# Reviewing a nanobody interface on MsrB

The site on MsrB, a peptide methionine sulfoxide reductase from Gammaproteobacteria, poses a mixed chemical problem. It is mostly loops, where prolines and aromatic rings lie near acidic side chains, arginines and exposed backbone. A binder has to cover the nonpolar surface while giving the polar groups partners in place of water. All structures here are predicted, and every effect on binding is a computed judgment rather than a measurement.

Target sequence: MSHPDTDSDYDLTPLSEARKQELAASLSEEERRILLNQGTEPPFCGGLLDNKEDGIYHCKLCDLPLFRSTSKFESGTGWPSFYQPFHASHIREIRDTSHGMVRTEIRCARCDGHLGHVFPDGPAPTGLRYCLNSASLTFKA

Starting nanobody: EVQLVESGGGLVQAGESLRLSCAASGSTSGISSMGWYRQPPGKQREGVAAIDKSGMKLYAESVKGRFAISKANAKNTVYLQMNSLRPEDTAVYYCKVAKEGKAYWGQGTQVTVSS

Predicted starting complex, target first:
């Protein structure tokens, strides 16, 4: 039985809309399109796709840690892929059960920024593939 | 483990077409995706196209509409049809396979597009 997903060492208080817009002022137009308006970057174009350095991937908007390099894996897609988050409480999942399709959007739990989607077709140990837009992330070694 | 054999590269004039092939052999169970990357002269390797187990196809924006990826499941072979080639498509093209979270690469095949 896993319990650590409910105990984060980080302040997860949702940002006010005013604070979110203040932080968003420093984002590029493309970063705002993705983080604030649920956009998706084109495949293969993201700067973090082929990043193999050890470190932590943070939310570009609010700087919450979201993924570790040790969970990054080669999925063969054109987007960065991870099999688990830095901490489960840092990611908010939103189900979309449209006819004939089931997709789960993921957002930063603190700022509600759009990150990408999670799929049940990933590798061990979790069987999950968190598929991220590079534009939603900042890498810190 | 997995061995990848690419073919089909060569020298062509702008506007012409080439078809690349990559056959995967050896331990091929567990392949989740097959595709192509390229390395232009003096630049970093960049993704071109990929196809997954369900047949979903992905393309880099620079090649969308000109390149077409396909596969022959029975032969574990992936193809890249490259139409309307331009000088900027000149690169070493590498087959890439994702298997069990790891990448496997072919030796590369040179594609040169003269103006």
């Amino acid at each position: 039985m896993s319990h650590p997903d409910t105990d984060s060492d980080y302040d997860l208080t949702p940002l006010s809309e005013a604070r979110k817009q203040e932080l968003a002022a420093s984002l590029s137009e493309e970063e705002r399109r993705i983080l604030l308006n649920q956009g998706t970057e084109p495949p293969f174009c993201g700067g973090l796709l082929d990043n193999k350095e050890d470190g932590i991937y943070h939310c570009k908007l609010c700087d919450l840690p979201l993924f570790r390099s040790t969970s990054k894996f080669e999925s063969g897609t054109g987007w960065p892929s991870f099999y688990q988050p830095f901490h489960a409480s840092h990611i908010r999942e939103i189900r979309d059960t449209s006819h004939g399709m089931v997709r789960t959007e993921i957002r930063c739990a603190r700022c509600d920024g759009h990150l990408g989607h999670v799929f049940p077709d990933g590798p061990a140990p979790t069987g999950l593939r968190y598929c991220l837009n590079s534009a939603s992330l900042t890498f810190k070694a | 483990e997995v061995q990848l054999v690419e073919s089909g590269g060569g020298l062509v004039q702008a506007g012409e077409s080439l078809r690349l092939s990559c056959a995967a052999s050896g331990s091929t169970s567990g392949i989740s995706s097959m595709g192509w990357y390229r390395q232009p002269p003096g630049k970093q390797r960049e993704g071109v196209a990929a196809i997954d187990k369900s047949g979903m196809k992905l393309y880099a924006e620079s090649v969308k509409g000109r390149f077409a990826i396909s596969k022959a499941n029975a032969k574990n072979t992936v193809y890249l049809q490259m139409n309307s080639l331009r000088p900027e498509d000149t690169a070493v093209y590498y087959c890439k396979v994702a298997k069990e979270g790891k990448a496997y690469w072919g030796q590369g095949t040179q594609v040169t597009v003269s103006s």

Numbering is sequential along each chain and follows no antibody scheme. All substitutions are in the binder.

At the start, binder S33 in CDR1 hydrogen-bonds to the backbone of target G76, and L58 in CDR2 rests on target T77 and W79. Framework residues Y37 and A60 meet target F44, and E61 meets target P42. CDR3 gathers around target E74 through K96, G101 and A103.

## Round 1: K96L and G101N

Were the binder to take on K96L and G101N, the predicted result would be a large loss of binding. K96 forms a salt bridge with target E74, and G101 pairs with that residue backbone to backbone. Leucine cannot supply the charge, and asparagine restricts a flexible backbone. Either could explain why the variant has no reliable placement.

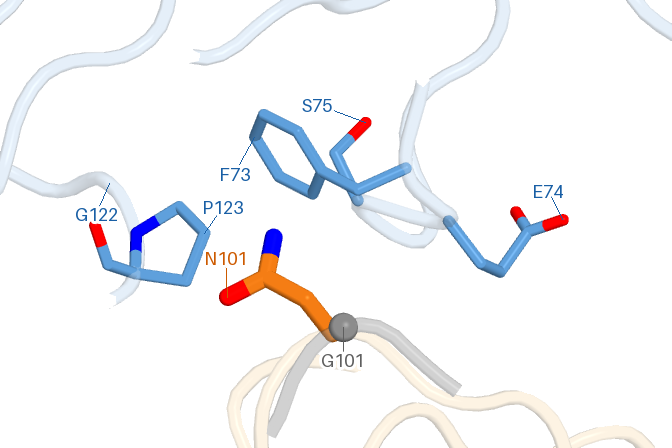
G101N laid onto the earlier pose near target E74 and P123, with the old side chain gray, the new one orange and target residues blue. The close-ups each come from a single predicted structure, whose polar contacts are dashed; the text counts only contacts that most of the models share.

## Round 2: A50L, G101R and K102I

With A50L, G101R and K102I, the binder is expected to bind far less tightly. A50 in CDR2 only grazes target F44 and G76, and K102 in CDR3 grazes E74. The pose becomes uncertain, perhaps because alanine and glycine occupy spaces too small for their replacements.

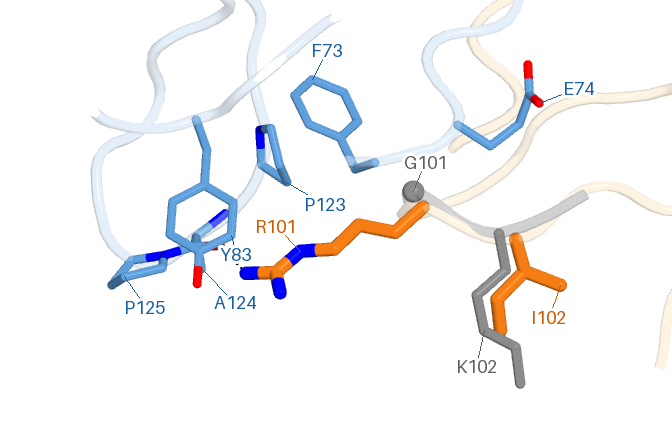
G101R and K102I near target F73, E74 and P123.

## Round 3: S32K, Y59H and K102F

Per the model, S32K, Y59H and K102F probably lower affinity. All are peripheral: S32 in CDR1 brushes target S75, Y59 in CDR2 brushes P43 and F44, and K102 brushes E74. Such faint contacts do not explain why the complex loses definition.

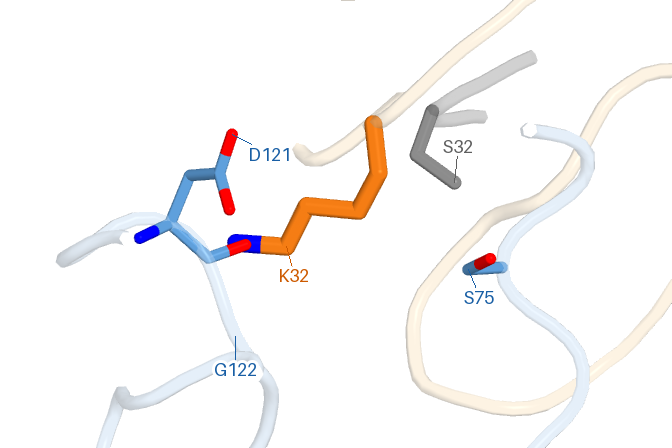
S32K near target S75, D121 and G122.

## Round 4: S33F and A50Y

The binder receives S33F and A50Y, and the computed outcome is a steep decline. Phenylalanine lacks the hydroxyl that serine offers the backbone of target G76. Both rings would also need room beside that glycine, so crowding may be why no dependable pose emerges.

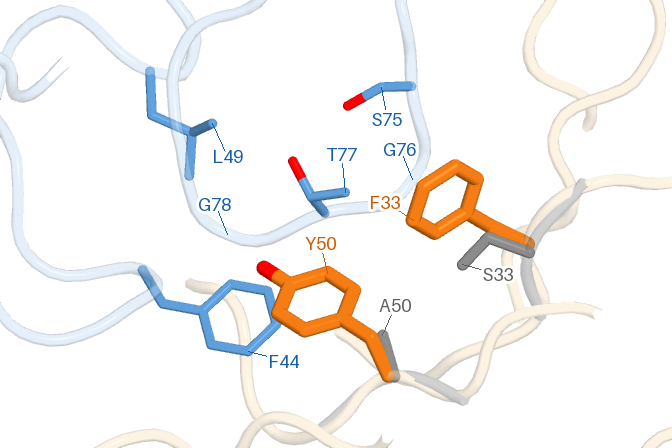
S33F and A50Y laid onto the earlier pose beside target F44 and G76.

## Round 5: S33A, Y59F and K96S

The prediction for S33A, Y59F and K96S is strongly affinity-reducing, with the docking unresolved. Nothing grows, so crowding is unlikely. Y59F is conservative, whereas the others remove the hydroxyl facing target G76 and the charge facing E74, which suggests that this pose depends on at least one of those polar groups.

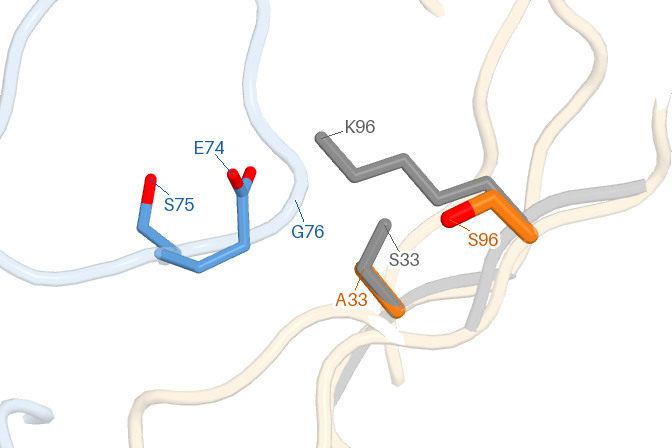
S33A and K96S laid onto the earlier pose near target E74, S75 and G76.

## Round 6: A50R, L58F and A98L

Predicted binding with A50R, L58F and A98L worsens sharply. L58 already lies against target T77 and W79, while A98 in CDR3 skims E74, S75 and G76. Each side chain grows, possibly holding the surfaces apart, and the model cannot place the binder with confidence.

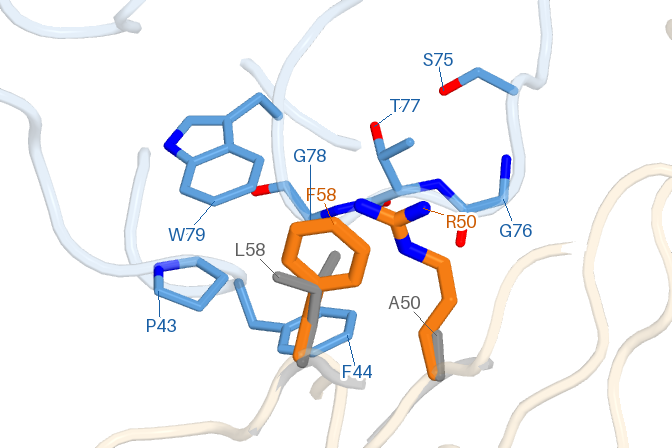
L58F and A50R laid onto the earlier pose near target F44, G76 and W79.

## Round 7: A50K, L58S and Y59I

Adopting A50K, L58S and Y59I would bring a large predicted loss, again without a settled pose. Serine withdraws nonpolar cover from target W79, and lysine brings charge near F44. Every larger residue tried at position 50 accompanies a steep decline, though always alongside other substitutions.

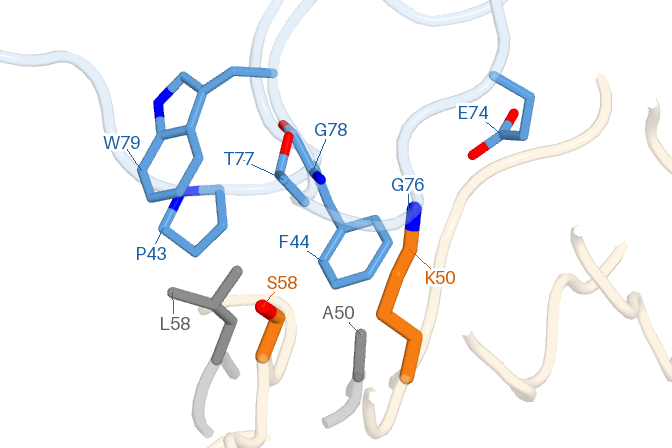
L58S and A50K near target F44, T77 and W79.

## Round 8: L58V and A103S

With L58V and A103S, the binder is expected to bind about as tightly. Valine keeps target W79, gives up T77 and picks up P43 and F44. Serine replaces alanine's packing against target E74 with a hydrogen bond. These look like even trades, and the starting design remains the running best.

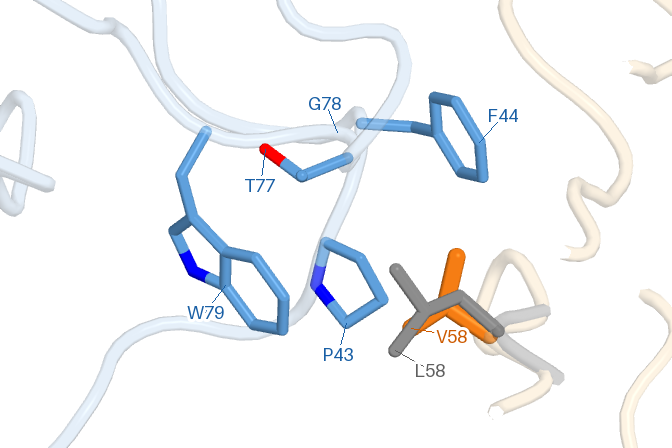
L58V among target P43, F44, T77 and W79.

## Round 9: S33L, Y59P and K96L

Per the model, S33L, Y59P and K96L probably leave affinity about the same, but the binder docks differently. L33 lies against target P42 instead of G76, L96 meets P43 instead of E74, and P59 makes no lasting contact. Leucine suits these nonpolar proline rings, which may offset the lost polar bonds. This says little about tolerance in the original pose, and nothing is carried forward.

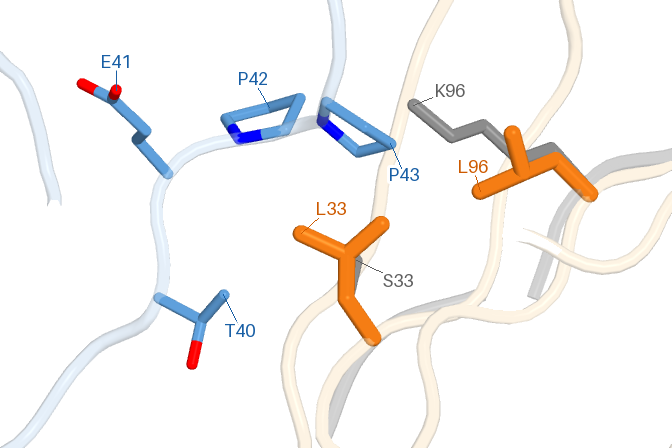
S33L and K96L near target P42 and P43, with the old binder laid onto the new pose.

## Round 10: S29F, K53R and A103P

The changes are S29F, K53R and A103P, and the computed outcome is a decline. Neither S29 in CDR1 nor K53 in CDR2 has a steady partner, whereas A103 touches target E74. Proline might distort CDR3 there, but the uncertain pose leaves the cause open.

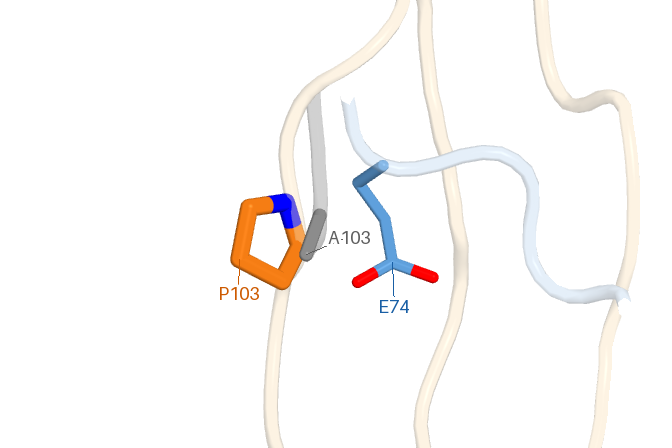
A103P beside target E74.

## Round 11: S32G, L58N and G101A

S32G, L58N and G101A are predicted to be affinity-reducing, and give no trustworthy pose. Glycine removes the side chain near target S75, asparagine puts a polar amide by W79, and alanine constrains the backbone paired with E74. Any of these could contribute.

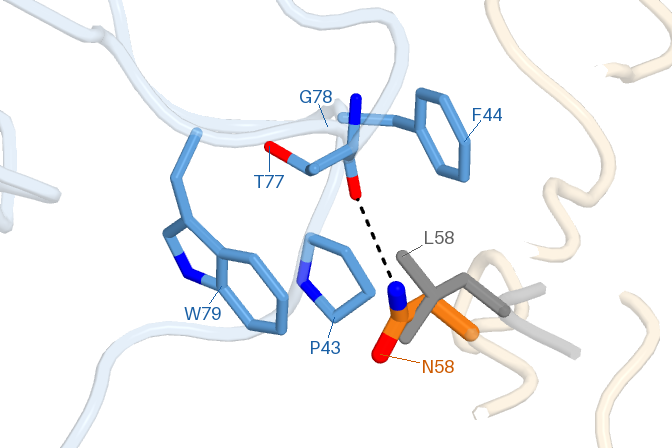
L58N near target F44, T77 and W79.

## Round 12: S33N and A98L

Modelled binding with S33N and A98L worsens greatly, and the placement is unclear. Asparagine can donate a hydrogen bond, but its reach differs from serine's. Both enlarged residues face the target loop from E74 to G76, which may leave little room in the original pose.

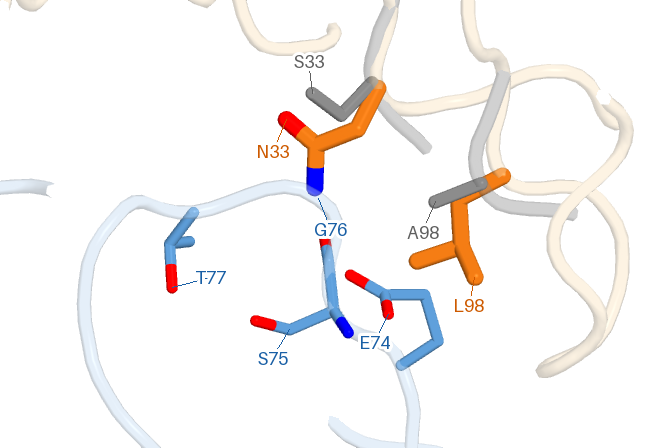
A98L and S33N laid onto the earlier pose along target E74 to T77.

## Round 13: G101K and A103Y

Were the binder to take on G101K and A103Y, predicted binding would fall steeply. Both replace small residues touching target E74, and the model finds no convincing arrangement. As with arginine in round 2, positive charge at position 101 is not enough, despite the nearby acid.

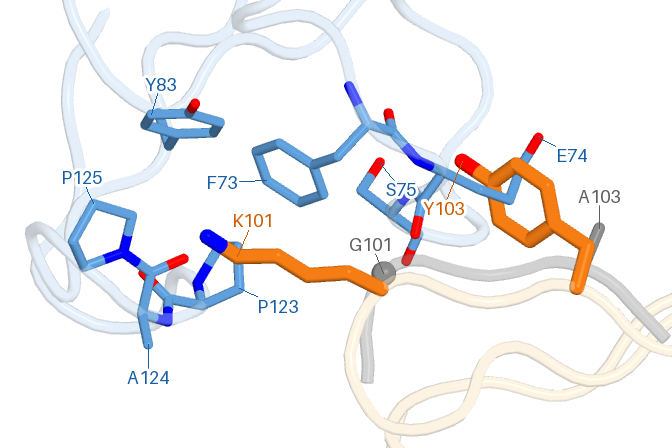
A103Y and G101K laid onto the earlier pose near target F73, E74 and P123.

## Round 14: K53S, L58I and Y59T

With K53S, L58I and Y59T, the binder is expected to bind more tightly. Isoleucine spans target P43, F44, T77 and W79, combining the contacts of leucine and valine. S53 now just reaches target D121, while T59 stays marginal.

Elsewhere, binder D52 gains a salt bridge with target R129, A98 settles against S75, and the S33 hydrogen bond moves from the backbone of G76 to that of S75. Fuller nonpolar coverage and the new charge pair plausibly help, though no substitution is isolated. All three enter the running best.

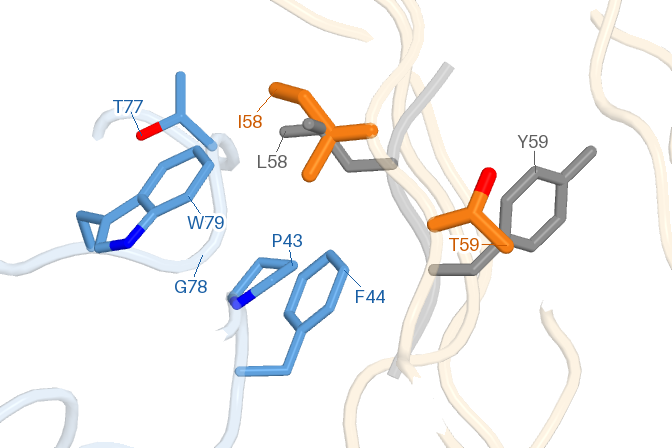
L58I and Y59T near target P43, F44, T77 and W79.

## Round 15: M56E and A103T

Per the model, M56E and A103T probably lower affinity substantially. Position 56 in CDR2, previously without a steady partner, gains a salt bridge with target R103. However, binder T103 only skims target E74, and G101 loses its backbone bond there. Branched threonine may unsettle CDR3, or the new charge pair may not repay the cost of shedding water.

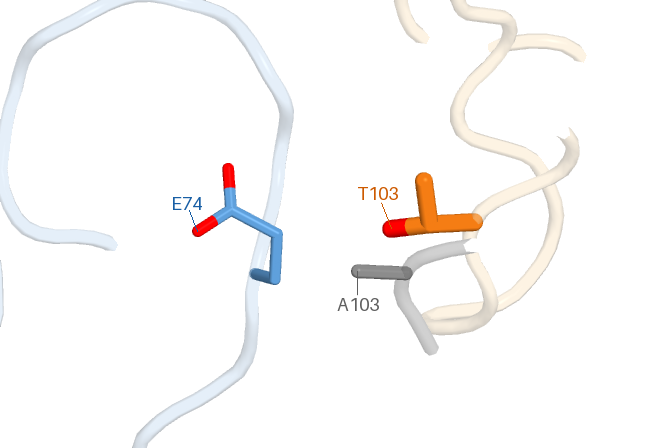
A103T beside target E74.

## Round 16: S33F, E100I and G101A

The binder receives S33F, E100I and G101A, and the computed outcome is a large decline with no clear pose. The hydroxyl bonded to the backbone of target S75 disappears, CDR3 loses an acid that grazes P123, and the glycine facing E74 gains a methyl. S33F and G101A each appeared in earlier declines, also in combination.

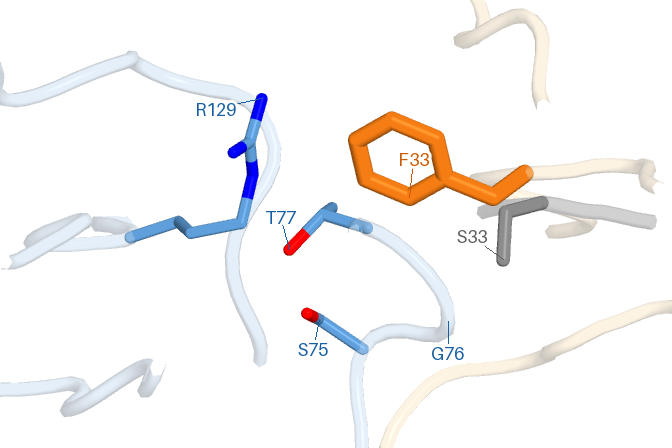
S33F near target S75, G76 and R129.

## Round 17: S32T and M34Q

The prediction for S32T and M34Q is strongly affinity-enhancing. Where serine only brushed target S75 and D121, threonine presses against S75 and R129 and hydrogen-bonds to the backbone of D121. Its methyl probably adds packing while its hydroxyl remains available. Position 34 in CDR1 has no steady contact before or after, but could act indirectly.

Binder G101 and A103 lose their backbone bond and packing with target E74, so these appear dispensable here. Both substitutions join the running best.

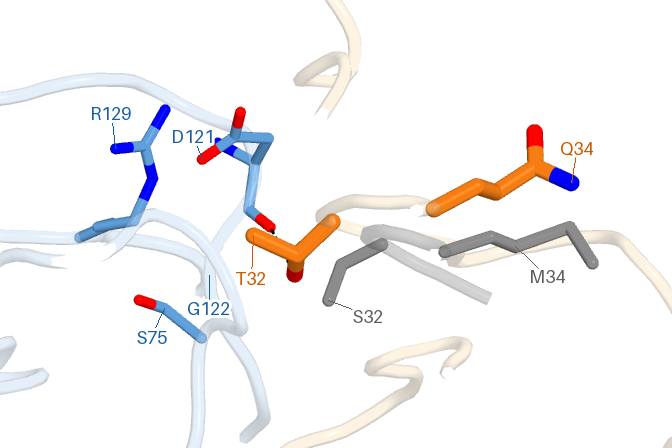
S32T and M34Q with target S75, D121 and R129.

## Round 18: D52E and T59V

Predicted binding with D52E and T59V worsens sharply. D52 pairs with target R129 despite lying near the like-charged D121. The longer glutamate loses that bridge and merely grazes T77, while position 59 still just brushes P43.

Binder T32 also loses its hold on target S75, D121 and R129. The starting contacts of S33, G101 and A103 return without compensating. Aspartate's shorter reach probably matters, although T59V cannot be excluded.

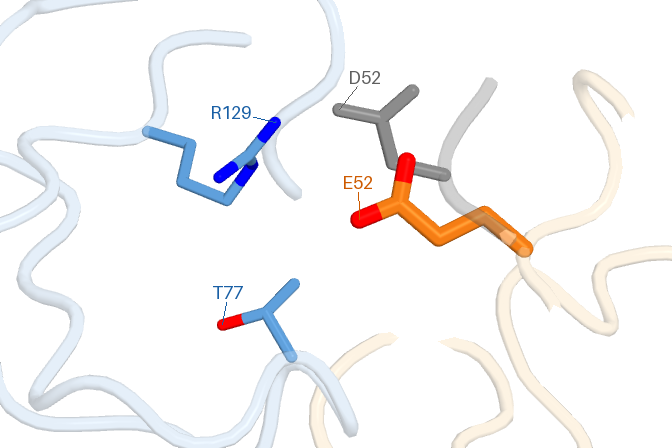
D52E near target T77 and R129.

## What the predictions favor

The best design comes from round 17 and carries S32T, M34Q, K53S, L58I and Y59T. It has a confidently modelled interface and is predicted to bind far better than the start.

Final sequence: EVQLVESGGGLVQAGESLRLSCAASGSTSGITSQGWYRQPPGKQREGVAAIDSSGMKITAESVKGRFAISKANAKNTVYLQMNSLRPEDTAVYYCKVAKEGKAYWGQGTQVTVSS

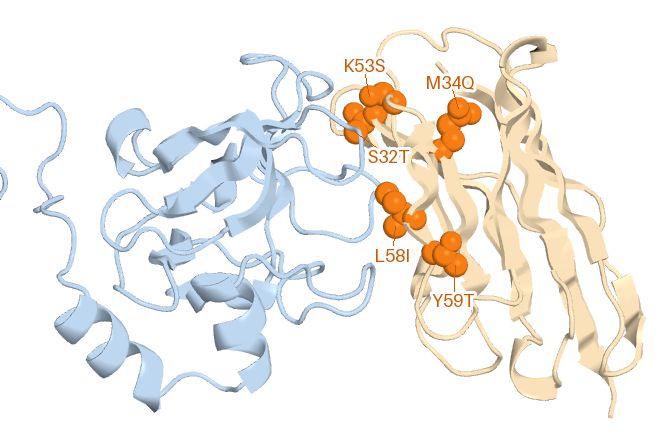
The final complex, with the target pale blue, the binder pale orange and side chains that differ from the start as orange spheres.

On the nonpolar patch of target P43, F44, T77 and W79, the predictions favor a branched aliphatic residue at binder position 58, with isoleucine covering it best. Binder Y37 and E61 extend the contact over target F44 and P42.

The polar side favors short side chains. Binder T32 and S33 bond to the backbones of target D121 and S75, S53 bonds to D121, and A98 fits against S75. Binder D52 and K96 complement target R129 and E74, while E100 bonds to the backbone of A124.

In this pose, the predictions argue against enlarging binder positions 33, 50, 98 and 101, making 58 polar, removing the charge at 96 or lengthening D52. Each caution is an inference from combined substitutions.